Helical minibinders against a Bro-N domain-containing protein

The surface covered by the binder lay across several helices and the neighbouring N-terminal strands of a Bro-N domain-containing protein from Methanobacteriaceae. All structures and effects on binding were computed with a model, and none was measured.

Target sequence: MTNNLVETLLYKNEESAVSINVVIDQENETMWATQKTIAELFNVNVPAISKHLKNIFNEGELTKNSVISKMETTANDGKKYNRNFYNLDAIISVGYRVNSKEATQFRKWATKILMEYMVKGFALDTELLKNGSRFGKDYFDELLEKIKEI

Starting minibinder, 69 residues in three helices: MDKEEIKPYALIMIKLFRFKGLSNEEIIEVLKEMVKKYENKNSEEAKMIRESAKTAIKMVEKKIKRESQ

Here is the predicted structure of the unmutated complex.
């Protein structure tokens, strides 16, 4: 697991009794965050994040074993604690479920990124849809619904 | 722009394209087009997208090299 400057900056914020960092895992093309950090990213409370994660797992969108890792952290008292960290797949899935200004901005940004491909890939996605079964098909449909709501 | 602020956004870009089922080469191609599209735009959002895409290209290129070994 690779530490990064963002993690260090959050930890060095001495006004916080507990600092839960985003851990960059570039080799696995992911990052890891606690529920507290996800709540901070989307400006909602932790119970809301916990509820969305429960629904994500119950609905089969993601599996716990694929997105959760327990990691040891050192608290301000010097003691070490194990905490559940959630990977990028979970962070993104939560971002699409949360009702907040910050989550809306995240979804707008993600839509802009995907529109770069969707304009070129519309013909390609049509061919792939005829053949079925890409994860991107369901995700693409969801993004279109989000765009219509904006 | 702080490079450490860029890495999370670069990782998200890559993940979004992987959700769409793009290959490593397709992801790099789209990212290069994004860099070109945002080359002359001055907003802070455009700078973030451009720098995130550049960083994402490097990440995917490194992954390709690692997997070829």

Each mutant was made from and compared with the template, meaning the best design so far, initially the starting sequence. Replacements always refer to the binder, and target residues are marked as such.

The first mutant combined I12F, V30L and M59E, and predicted binding was greatly reduced. In the first helix, I12 had nestled among target M31, L88, F106 and W109, while V30 and M59 had been more peripheral. A phenyl ring may have been too bulky for that hollow, but the mutant could not be placed reliably, so its contacts were unknown.

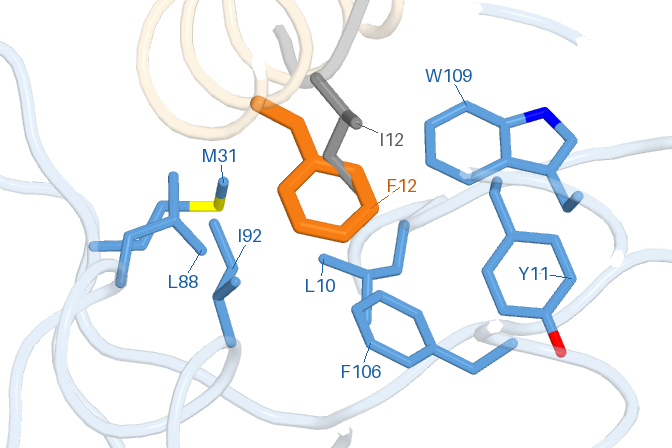
I12F near target M31, L88, F106 and W109, with the old side chain gray, the new one orange and target residues blue. Dashes in these pictures mark polar contacts in a single prediction; only those that persist from model to model count as bonds in the text.

With F17I, F19Y and L22I, predicted binding was reduced. F17 had spread over target I113, L114 and Y117, whereas the smaller isoleucine reached only Y117. Y19 left the phenylalanine's site by target D89, I92 and Y139 for Y117, which loop residue 22 still touched. Thinner coverage of this greasy patch was a plausible cause.

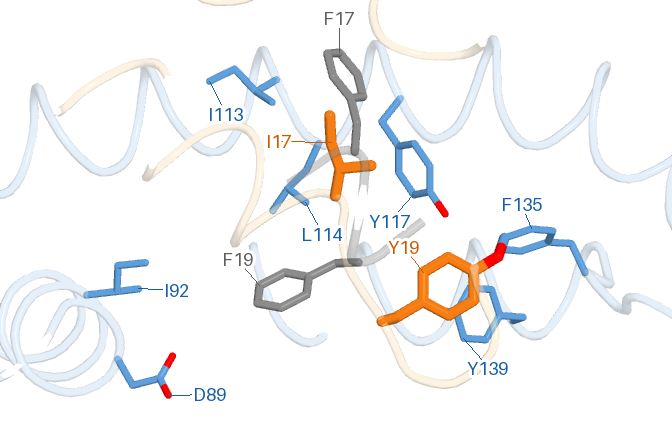
F19Y and F17I with target D89, I92, I113, L114, Y117 and Y139.

K15N, L16I and Y38W greatly reduced predicted binding. The short, neutral N15 gave up the lysine's salt bridge to target D89 and hydrogen-bonded to the backbone of target E29. I16 traded target I113 for W109, and position 38 stayed marginal. The binder shifted, loosening its first helix from target I24 and F106.

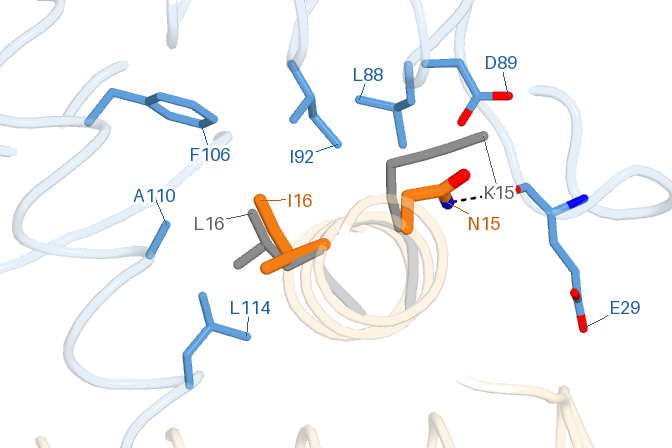
L16I and K15N near target E29, D89, A110 and L114, with the old binder laid onto the new pose.

The mutant carrying R18Y, F19W and I49E showed much reduced predicted binding. Tyrosine could not reproduce the salt bridge from R18 to target E29 and found no stable partner. W19 kept target D89 and I92 but not Y139. In the third helix, E49 swapped packing against target K112 for a hydrogen bond to target W109.

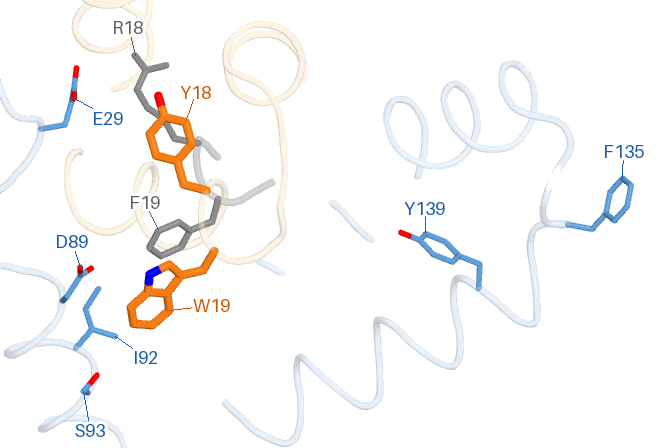
F19W and R18Y with target E29, D89, I92 and Y139.

After Y9H, F17L and Y38F, predicted binding was sharply reduced. H9 still lay against target W109, and position 38 had contributed little to begin with. The clearest loss was at 17, where leucine only grazed target Y117, suggesting that the ring was needed to span the patch.

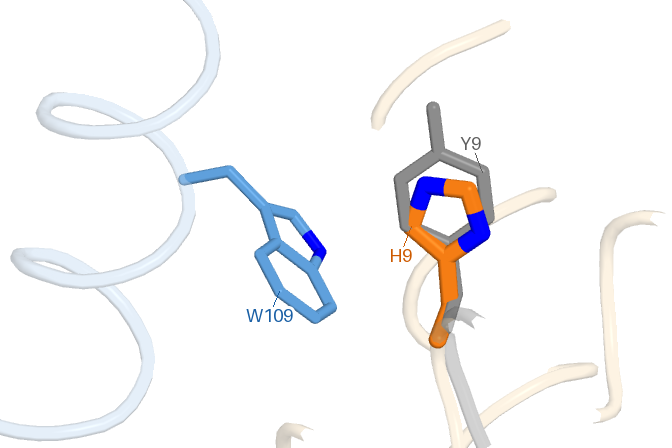
Y9H beside target W109.

P8L, L11N and K20H together left predicted binding greatly reduced. P8 and L11 had covered I24 on the target's strands, and K20 had lain along target L114, Y117 and F140. A polar asparagine probably suited the strand surface poorly, though no dependable arrangement emerged to check this.

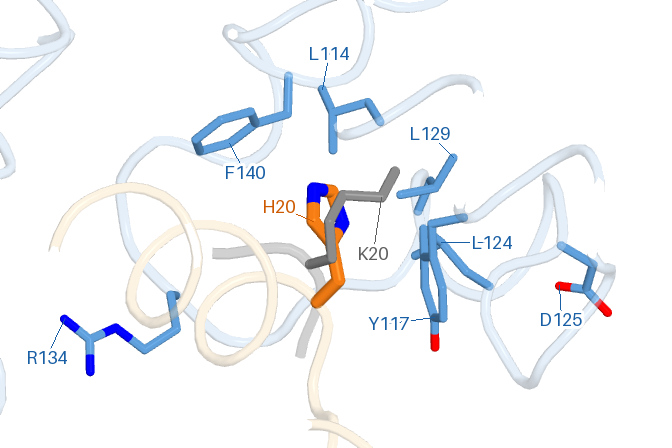
K20H with target L114, Y117 and F140.

For F19R, E29I and E44R, predicted binding was improved, and this mutant became the template. R19 kept contact with target I92 and added a hydrogen bond to target S93, a fit for a site with both greasy and polar groups. R44, unlike the glutamate, reached the target, bonding to Y11 and, through backbone, to E14. I29 merely brushed target K120. Binder E4 and E5 also settled onto the target's first strand. No replacement could be credited alone.

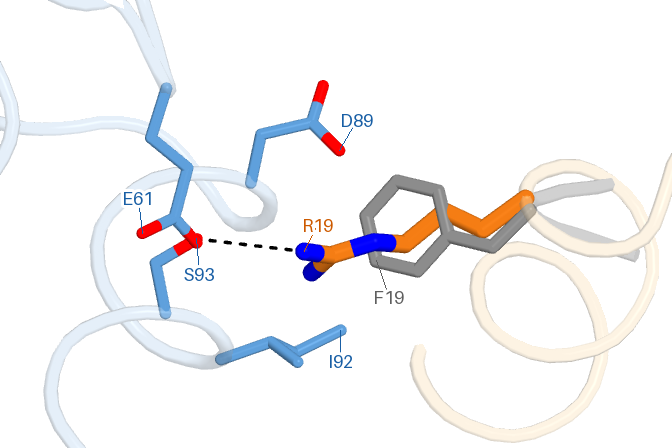
F19R near target D89, I92 and S93, with the old binder laid onto the new pose.

Combining I14L, L16G and R19Q greatly reduced predicted binding. L16 had sat among target I92, A110, I113 and L114; glycine left that space empty and may have weakened the helix too. Q19 lost the bond to target S93. L14 gained contact with target E29, but the binder moved out of position.

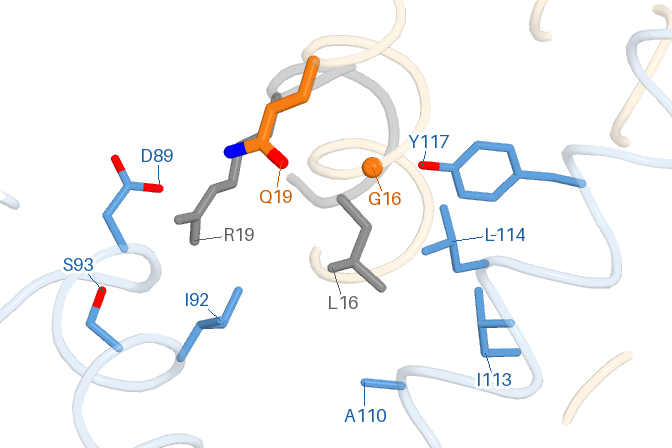
L16G and R19Q with target I92, S93, A110, I113 and L114.

K7H, P8V and L16Y also gave strongly reduced predicted binding. H7 hydrogen-bonded to target Q26, while V8 kept target L10 and M31 but lost T8 and I24. Y16 reached toward target F106 and bonded to Y96, abandoning I113 and L114. The new polar contacts apparently did not make up for the lost packing.

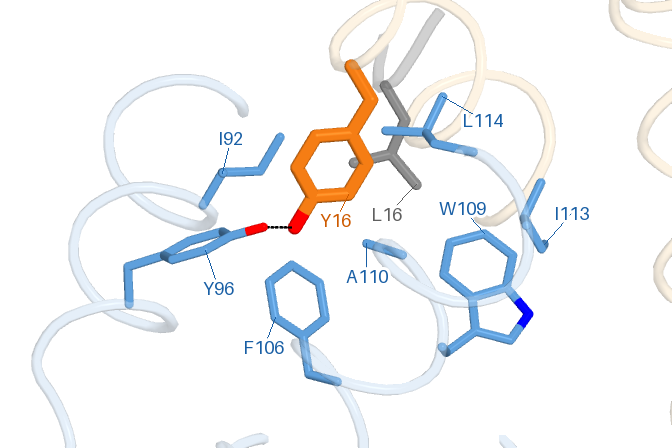
L16Y among target I92, Y96, F106, A110, I113 and L114.

Predicted binding was reduced with Y9W, M34L and E45M. W9 added target F106 but lacked the tyrosine's hydrogen bond to the backbone of target Y11. M45 lay against target W109 and K112, giving up the salt bridge to K112, and L34 kept the methionine's partners. Here the extra hydrophobic contact seemed not to repay the lost polar bonds.

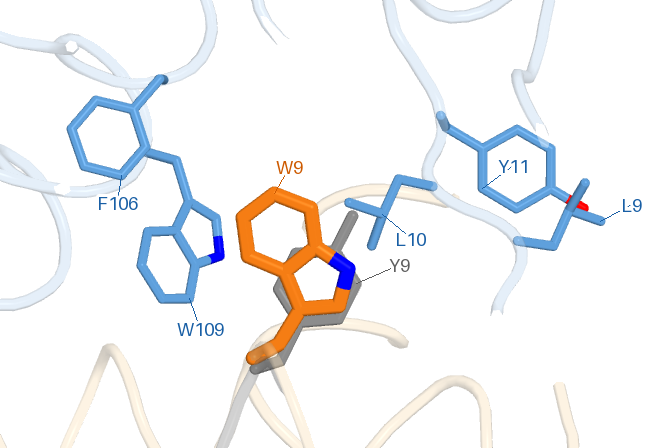
Y9W with target L10, Y11, F106 and W109.

With P8D, Y9F and K15R, predicted binding was heavily reduced. Aspartate put a charge where proline had met target L10, I24 and M31, and phenylalanine removed the hydroxyl available to the backbone of target Y11. R15 kept its positive charge but changed shape. The placement was too uncertain to show which mattered.

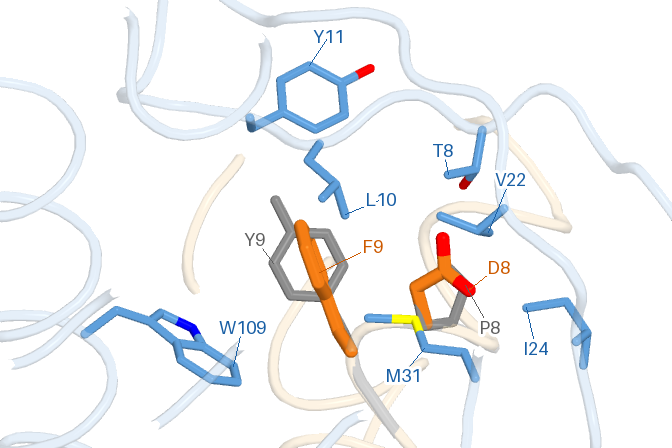
Y9F and P8D near target L10, Y11, I24 and M31, with the mutant laid onto the template's pose.

L16Y, R19G and K37E reduced predicted binding by a wide margin. Y16 again bonded to target Y96, keeping only A110 of the leucine's partners, and G19 offered nothing to target I92 or S93. The charge reversal at 37, in the second helix, moved its salt bridge from target E116 to K120.

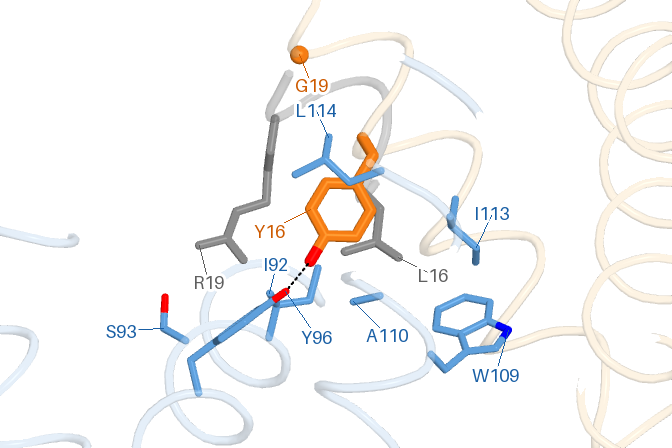
L16Y and R19G with target I92, S93, Y96 and A110.

The combination of E5F, M13F and L16F greatly reduced predicted binding. F5 moved from target L9 and Y11 to L10, F13 retained target W109 and I113, and F16 lost I113. The binder shifted and Y9 lost its hydrogen bond, perhaps because the added rings crowded the interface.

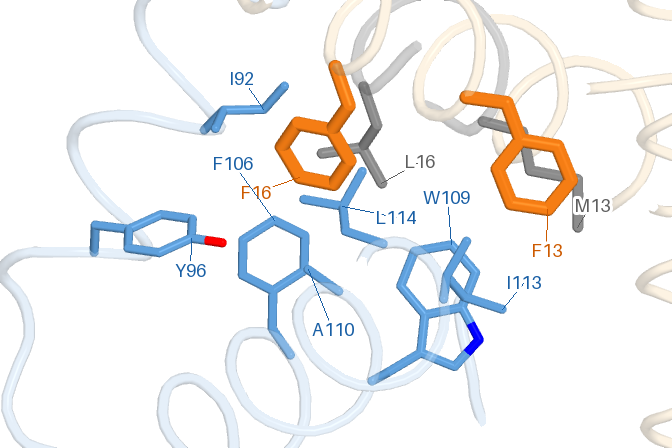
L16F and M13F with target I92, W109, A110, I113 and L114.

L11Y, I14Y and I49E led to reduced predicted binding. Y11 on the binder left target I24 for T30, and Y14 found no lasting partner. E49 bonded to target W109 and paired with K112, but gave up packing on I113. Binder M34 also lost target I113, and R18 lost its salt bridge, possibly outweighing the gains.

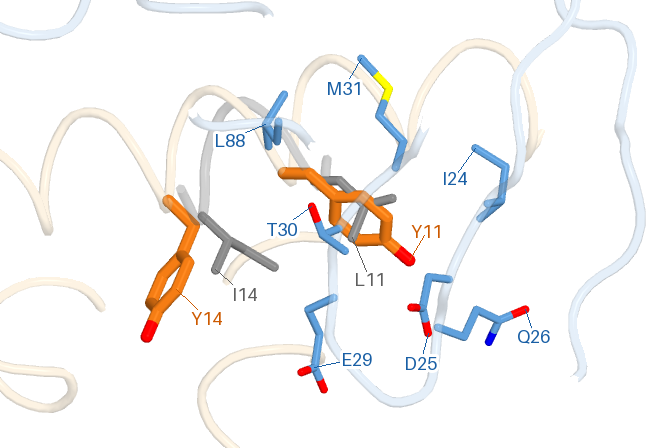
L11Y and I14Y near target I24, E29 and T30.

With E5A, P8I and K37H, predicted binding was improved, and the mutant took over as the template. I8 kept target L10, I24 and M31 and extended to V22, plausibly filling this hydrophobic patch better than proline. A5 made a backbone hydrogen bond with target T8, and binder D2 bonded to target T8 and L9. H37 held target E116 by a hydrogen bond in place of a salt bridge. The individual contributions were not separated.

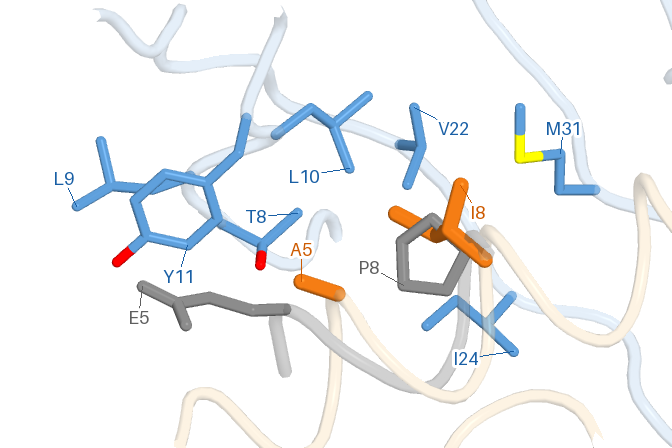
P8I and E5A with target T8, L10, V22, I24 and M31.

E4F, M59H and K63L greatly reduced predicted binding. F4 left target V6 and T8 for T30 and M31, H59 lost target Q26, and L63 could not keep the lysine's salt bridge to target E29. The binder adopted a different pose, suggesting that these outlying contacts had helped to orient it.

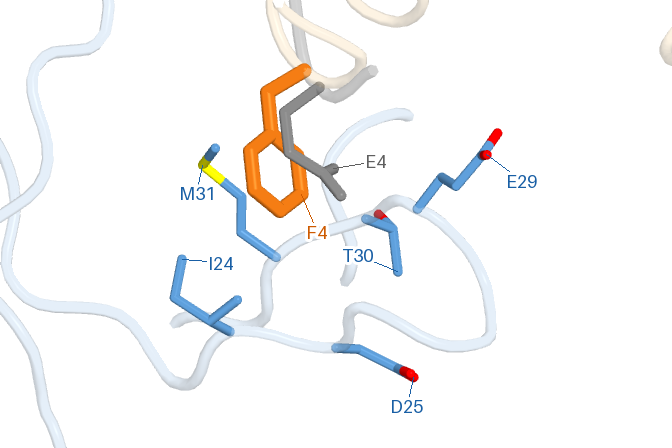
E4F near target I24, T30 and M31, with the old binder laid onto the new pose.

For E4K, L16K and E33D, predicted binding was much reduced. K4 reversed a charge beside the target's strands, and D33 shortened a side chain that had reached target K120. A charged K16 among target I92, A110 and I113 was a likely penalty, although no trustworthy complex was obtained.

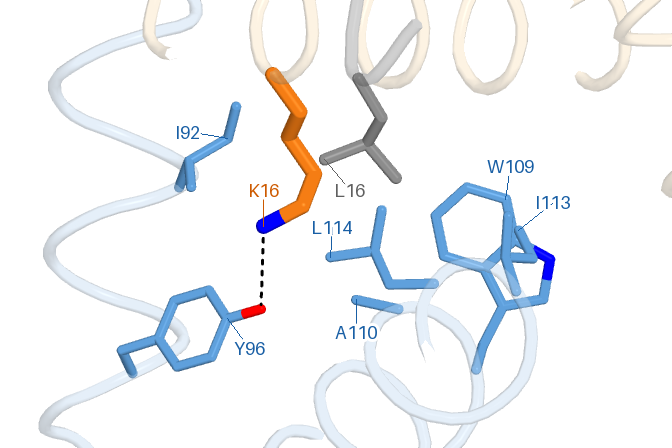
L16K among target I92, A110 and I113.

The best design overall carried E5A, P8I, F19R, E29I, K37H and E44R. Its predicted binding was improved over the start, and its interface was modelled with confidence.

Final sequence: MDKEAIKIYALIMIKLFRRKGLSNEEIIIVLKEMVKHYENKNSREAKMIRESAKTAIKMVEKKIKRESQ

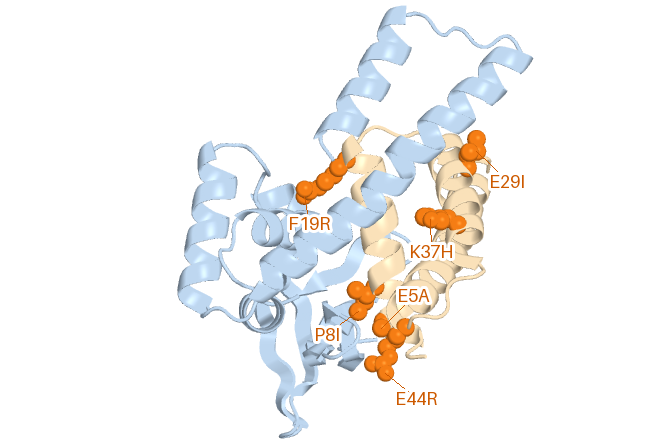
The final complex, with the target pale blue, the binder pale orange and side chains that differ from the start as orange spheres.

The predictions favored a hydrophobic face on the binder's first helix: I8 on the target's strands, I12 and M13 against target W109, L16 among target I92, A110 and I113, and F17 across target I113, L114 and Y117. Every mutant that altered L16 or F17 fared worse. At position 8, isoleucine appeared in an improved mutant, whereas leucine, valine and aspartate did not.

Around that core, the models favored Y9 bonding to the target's backbone, K15 pairing with target D89, R19 reaching target S93, and R18 and K63 pairing with target E29. R44 by target Y11, E45 by target K112 and H37 by target E116 completed the rim. The predictions argued against larger rings at 12 or 16, glycine or charge at 16, glutamate at 49, and neutral replacements for K15, R18, E45 or K63. Because replacements always came in groups, each single-position preference remained an inference.